Client: How does a nanobody grip a site made mostly of nonpolar side chains and a strand's polar backbone? The target is an AMP-binding enzyme C-terminal domain-containing protein from Haemaphysalis longicornis.

Target sequence: MDKQVVPAELEELLLHKHAEEISQVSVVGLPHAEYGEAPAAAVVLTEKGRQLELSYLAERIKATVAGII

Starting nanobody, numbered sequentially: QVQLQESGGGLVQAGGSLRLSCAASGGTDSINAMGWFRQAPGKEREFVAASDWSDGSTYYADSVRGRFTISRDNAKNTVYLEMNSLKPEDTAVYYCAAGAGVPFSPIDIILFAFWGQGTQVTVSS

Consultant: It needs to bury those side chains while satisfying the backbone's hydrogen bonds. Here CDR3 pairs with the strand around target Ala41 and reaches the helix running from Leu54 to Val65. All structures and binding changes here are predictions, not measurements.

Client: What do the nanobody mutations Ser30→Trp and Ile110→Asp do?

Consultant: Predicted binding is far weaker, with no reliable pose. Ser30 in CDR1 lay against target Leu54 and Ser55, while Ile110 in CDR3 made backbone hydrogen bonds to target Pro39 and Ala41. Burying a charge there may be costly, though tryptophan's bulk could also matter.

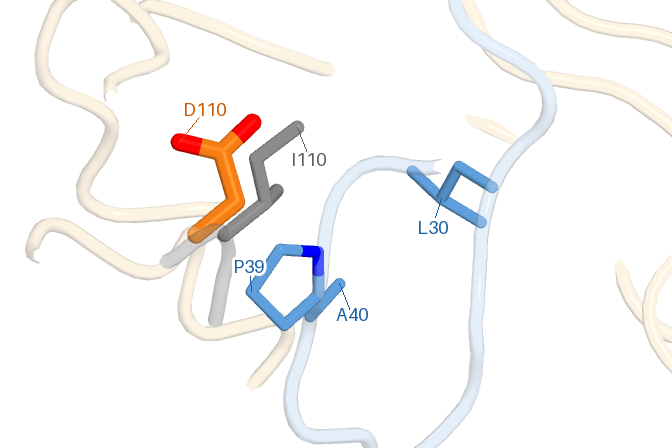
Ile110→Asp near target Leu30, Pro39 and Ala40, with the old side chain gray, the new orange and target residues blue. In every panel, a dashed line is a polar contact in that particular model; a bond that most other predictions lack is treated as absent in the text.

Client: And Ser30→Leu with Gly99→Pro?

Consultant: Predicted affinity is much lower. Neither new residue keeps steady contact, and CDR3 loses packing on target Leu54, Lys62 and Val65. Proline may distort the loop's base.

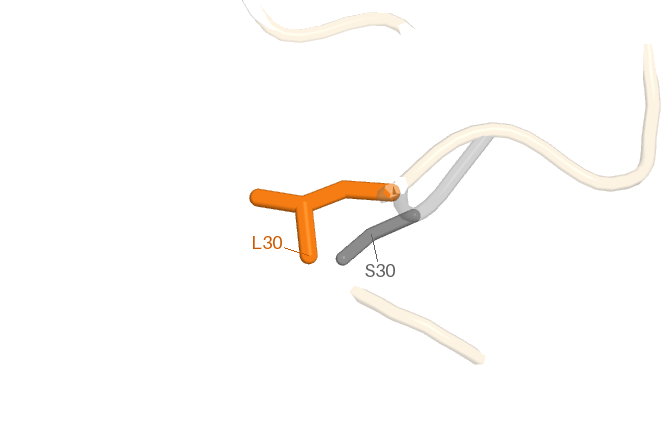
Ser30→Leu, with the old binder overlaid on the new pose.

Client: What about Tyr59→Thr with Ile109→Val?

Consultant: The pair is expected to reduce affinity sharply. In CDR2, Thr59 keeps target Leu30 and gains Pro31, but loses His32 and Ala38. Val109 loses target Ala40, and a backbone bond to Pro39 disappears. The smaller side chains may leave this patch underfilled.

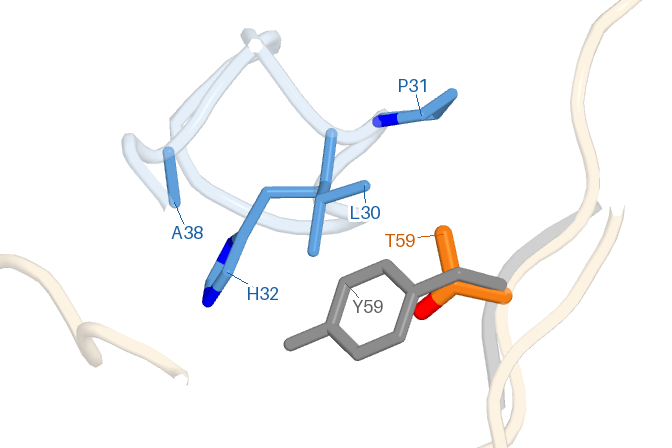
Tyr59→Thr beside target Leu30, Pro31, His32 and Ala38.

Client: Val102→Ile with Pro103→Arg?

Consultant: Predicted binding is stronger, and this becomes the working design. Ile102 adds target Ile61 to valine's contacts with Ala58 and Lys62. Where proline only grazed Lys62, Arg103 hydrogen-bonds to it through the backbone. Either could contribute.

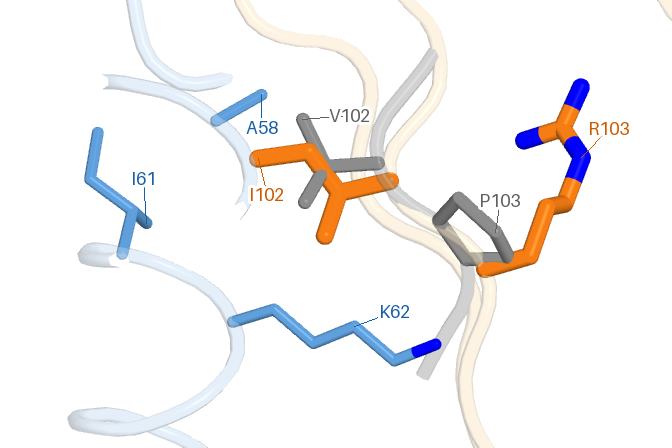
Val102→Ile and Pro103→Arg with target Ala58, Ile61 and Lys62.

Client: On that background, Gly99→Tyr with Phe104→Ile?

Consultant: This mutant is far less likely to bind, by the model, and has no dependable pose. Gly99 only brushed target Leu54, while Phe104 covered target Lys62, Val65 and Ile69. Isoleucine stays nonpolar, so crowding by tyrosine seems the likelier trouble.

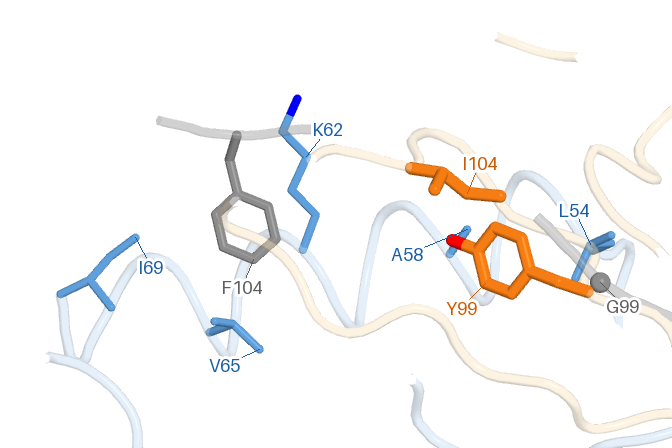
Gly99→Tyr and Phe104→Ile overlaid on the earlier pose, with target Leu54, Ala58, Lys62, Val65 and Ile69.

Client: How about Phe104→Met with Ala113→Trp?

Consultant: Together they are predicted to be very harmful. Alanine touched only target Leu45, whereas Trp113 also reaches Val43, Leu54, Leu57, Ala58 and Ile61. But Met104 loses target Ile69, and the nanobody's Ser30 and Ala100 lose helix contacts. The large ring may wedge its neighbors away.

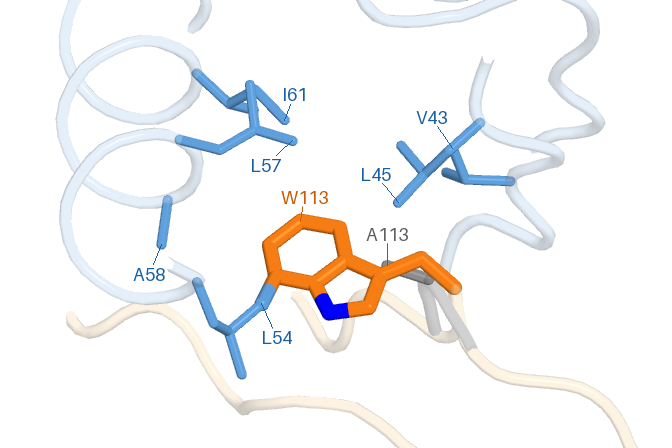
Ala113→Trp among target Val43, Leu45, Leu54, Leu57, Ala58 and Ile61.

Client: Ile31→Val with Arg103→Tyr?

Consultant: They are predicted to be harmless, with no real gain, so the working design stays. Val31 rests on target Leu54, which isoleucine only skimmed, while Tyr103 gives up the bond to Lys62. That bond may be dispensable, or the effects may cancel.

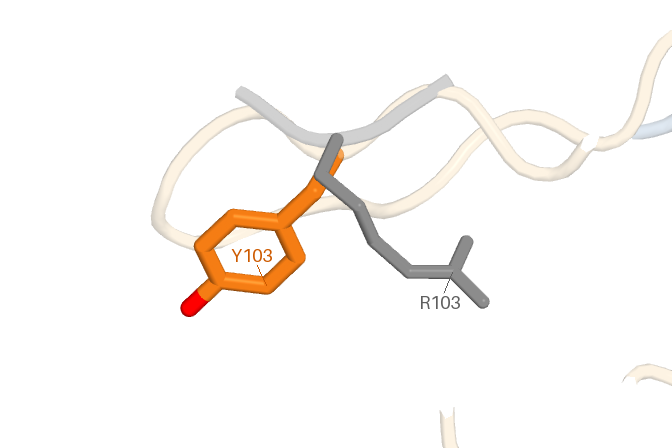
A close view of Arg103→Tyr.

Client: What happens with Tyr59→Phe and Ala100→Trp?

Consultant: Predicted affinity falls steeply. Phe59 retains tyrosine's contacts. Trp100 extends from target Leu54 to Leu57 and Ala58, but the nanobody's Ser30, Ile102 and Arg103 each lose a helix contact, suggesting that its bulk displaces them.

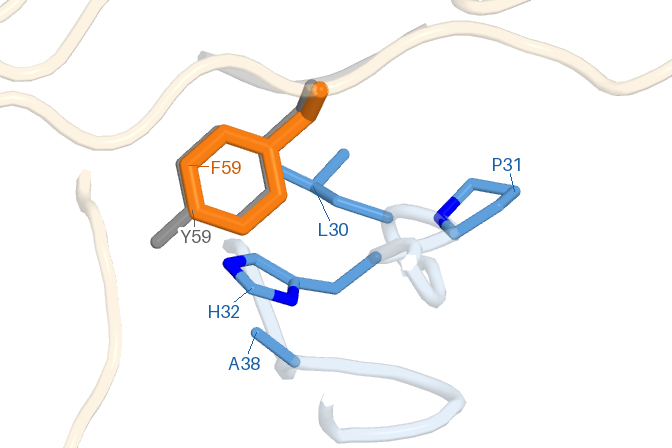
Tyr59→Phe beside target Leu30, Pro31, His32 and Ala38.

Client: Leu111→Ile with Phe112→Tyr?

Consultant: Binding is predicted to be much weaker. Ile111 still meets target Val43 and Ile61. Tyr112 keeps its backbone bonds to target Ala41 and Val43 but loses Leu30. The hydroxyl may suit that nonpolar spot poorly, though the contacts hardly explain so large a drop.

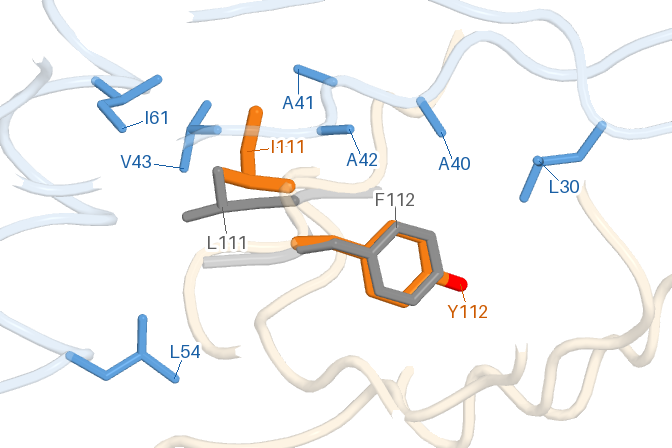
Leu111→Ile and Phe112→Tyr with target Leu30, Ala40, Ala41, Ala42, Val43, Leu54 and Ile61.

Client: And Ile109→Thr with Phe114→Ile?

Consultant: Predicted affinity is lower. Thr109 keeps target Pro39 but loses Val65. Phe114 covered target Leu45 and Leu54, whereas isoleucine scarcely reaches Leu54. Both plausibly bury less nonpolar surface.

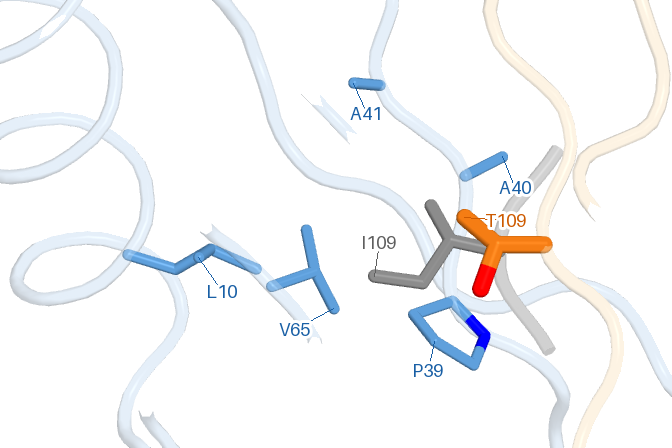
Ile109→Thr near target Leu10, Pro39, Ala40, Ala41 and Val65.

Client: Ile31→Leu with Leu111→Arg?

Consultant: By the model, binding is much less likely. The pose shifts, Leu31 has no stable contact, and position 111 moves from target Val43 and Ile61 to Leu45 and Leu54. Arginine's charge probably fits badly between strand and helix.

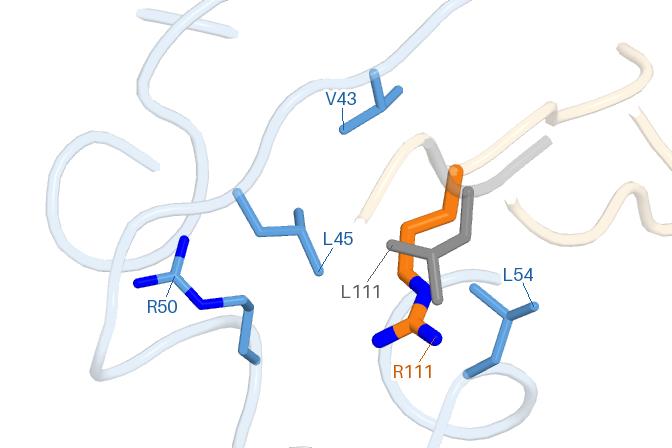
Leu111→Arg near target Val43, Leu45, Arg50 and Leu54, with the old binder overlaid on the new pose.

Client: What about Phe104→Val with Ile107→Gly?

Consultant: Predicted binding is about the same, and neither is kept. Val104 retains phenylalanine's contacts and adds target Ala66, while Gly107 lets go of target Val5. Position 104 apparently needs no ring.

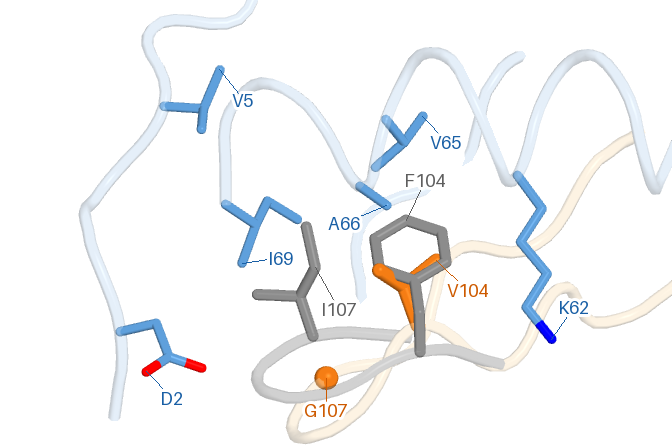
Phe104→Val and Ile107→Gly with target Asp2, Val5, Lys62, Val65, Ala66 and Ile69.

Client: Ser57→Met with Leu111→Thr?

Consultant: These are expected to reduce affinity. The nanobody docks differently, with Met57 on target Glu37, whereas serine lay near His32. Thr111 trades target Ile61 for Leu45, and may be too short and polar to replace leucine.

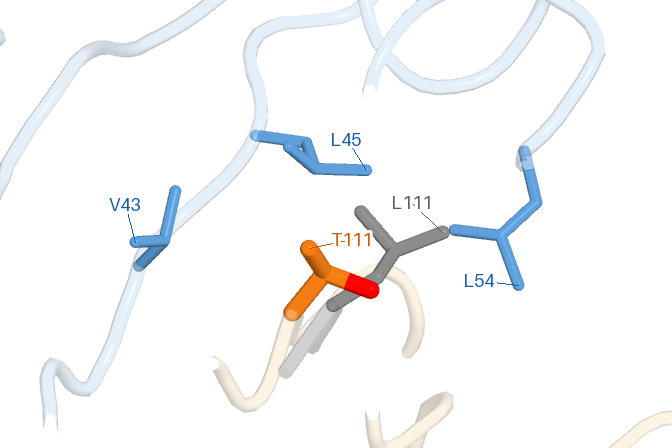
Leu111→Thr near target Val43, Leu45 and Leu54, with the old binder overlaid on the new pose.

Client: Phe104→His with Ile110→Ser?

Consultant: The pair is predicted to be severely harmful, leaving no trustworthy pose. Both put polar groups where nonpolar ones packed, on target Val65 and Ala40 respectively. Serine can still make backbone bonds, but isoleucine's strand-favoring shape may help position them.

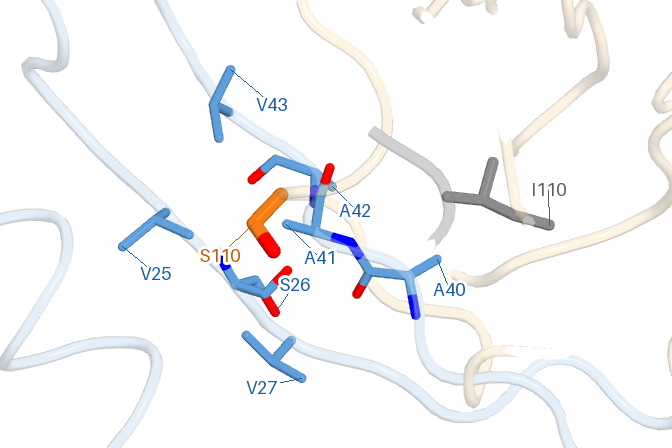
Ile110→Ser overlaid on the earlier pose, with target Val25 to Val27 and Ala40 to Val43.

Client: Phe104→Val with Ala113→Leu?

Consultant: The combination is expected to enhance affinity, and becomes the working design. Val104 exchanges target Ile69 for Ala66. Leu113 bridges target Val43 and Leu54 instead of touching Leu45, although Ala100 and Ile102 each lose a helix contact. Leucine plausibly fills space with less crowding than tryptophan, but its effect is not isolated.

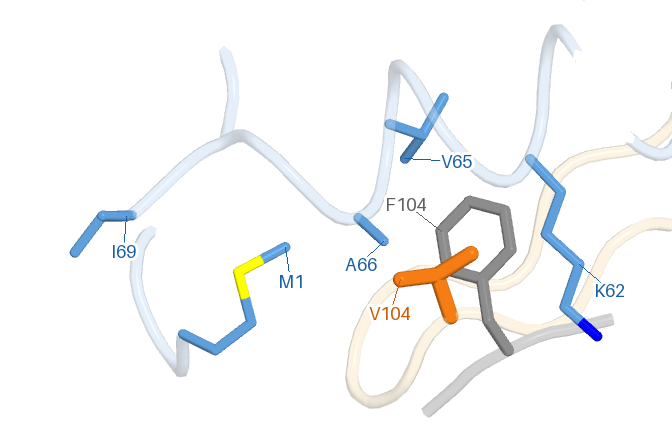
Phe104→Val near target Met1, Lys62, Val65, Ala66 and Ile69.

Client: From there, Ser105→Val with Leu113→Pro?

Consultant: Predicted binding is weaker. The pose moves, and Val105 meets target Tyr35, where serine had no steady partner. Pro113 swaps target Val43 for Leu45. Proline's constrained backbone may disturb the neighboring strand pairing.

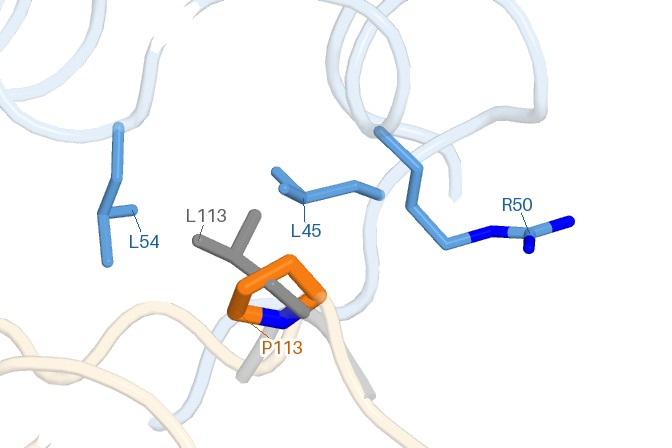
Leu113→Pro near target Leu45, Arg50 and Leu54, with the old binder overlaid on the new pose.

Client: Ser57→Thr with Gly99→Ala?

Consultant: Predicted affinity is far lower. Thr57, like serine, only grazes target His32. Ala99 makes no lasting contact, while Ile102 loses target Ile61 and Leu111 loses Ala58. The loop may need glycine's backbone freedom.

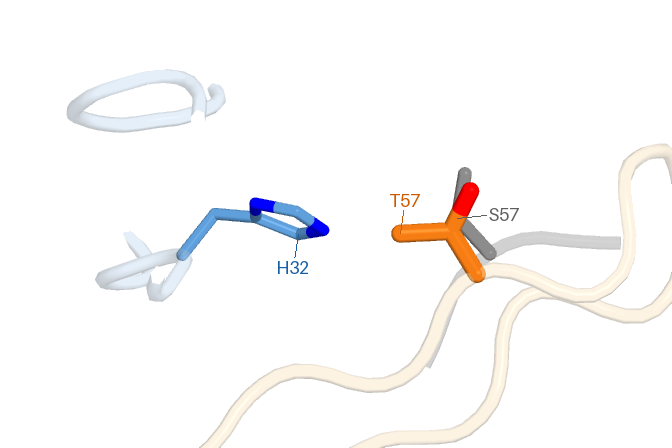
Ser57→Thr beside target His32.

Client: Which design comes out best?

Consultant: The one carrying Val102→Ile, Pro103→Arg, Phe104→Val and Ala113→Leu. Its predicted binding is far stronger than the starting nanobody's, and its interface is modelled with confidence.

Final sequence: QVQLQESGGGLVQAGGSLRLSCAASGGTDSINAMGWFRQAPGKEREFVAASDWSDGSTYYADSVRGRFTISRDNAKNTVYLEMNSLKPEDTAVYYCAAGAGIRVSPIDIILFLFWGQGTQVTVSS

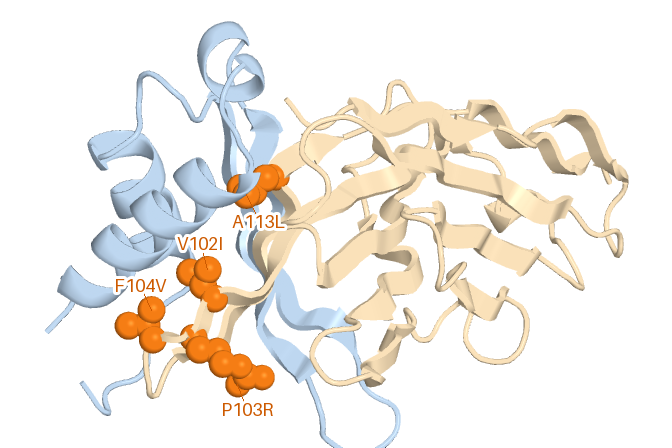
The final complex, with the target pale blue, the nanobody pale orange and changed side chains as orange spheres.

Client: So what does this target want?

Consultant: The predictions favor a nonpolar CDR3 strand, with Ile110, Phe112 and the adjoining framework Trp115 hydrogen-bonded to the backbone of target Pro39, Ala41 and Val43. They favor medium aliphatic side chains at nanobody positions 102, 104, 109, 111 and 113, Phe114 over target Leu45 and Leu54, and Tyr59 by target Leu30 and His32. Positions 103 and 107 seem more forgiving.

Because the mutations come in pairs, single-position lessons are inferences. Still, the predictions argue for keeping Gly99 and a small residue at 30, and for avoiding polar or charged side chains at 109 to 111, tryptophan at 100 or 113, and proline at 113.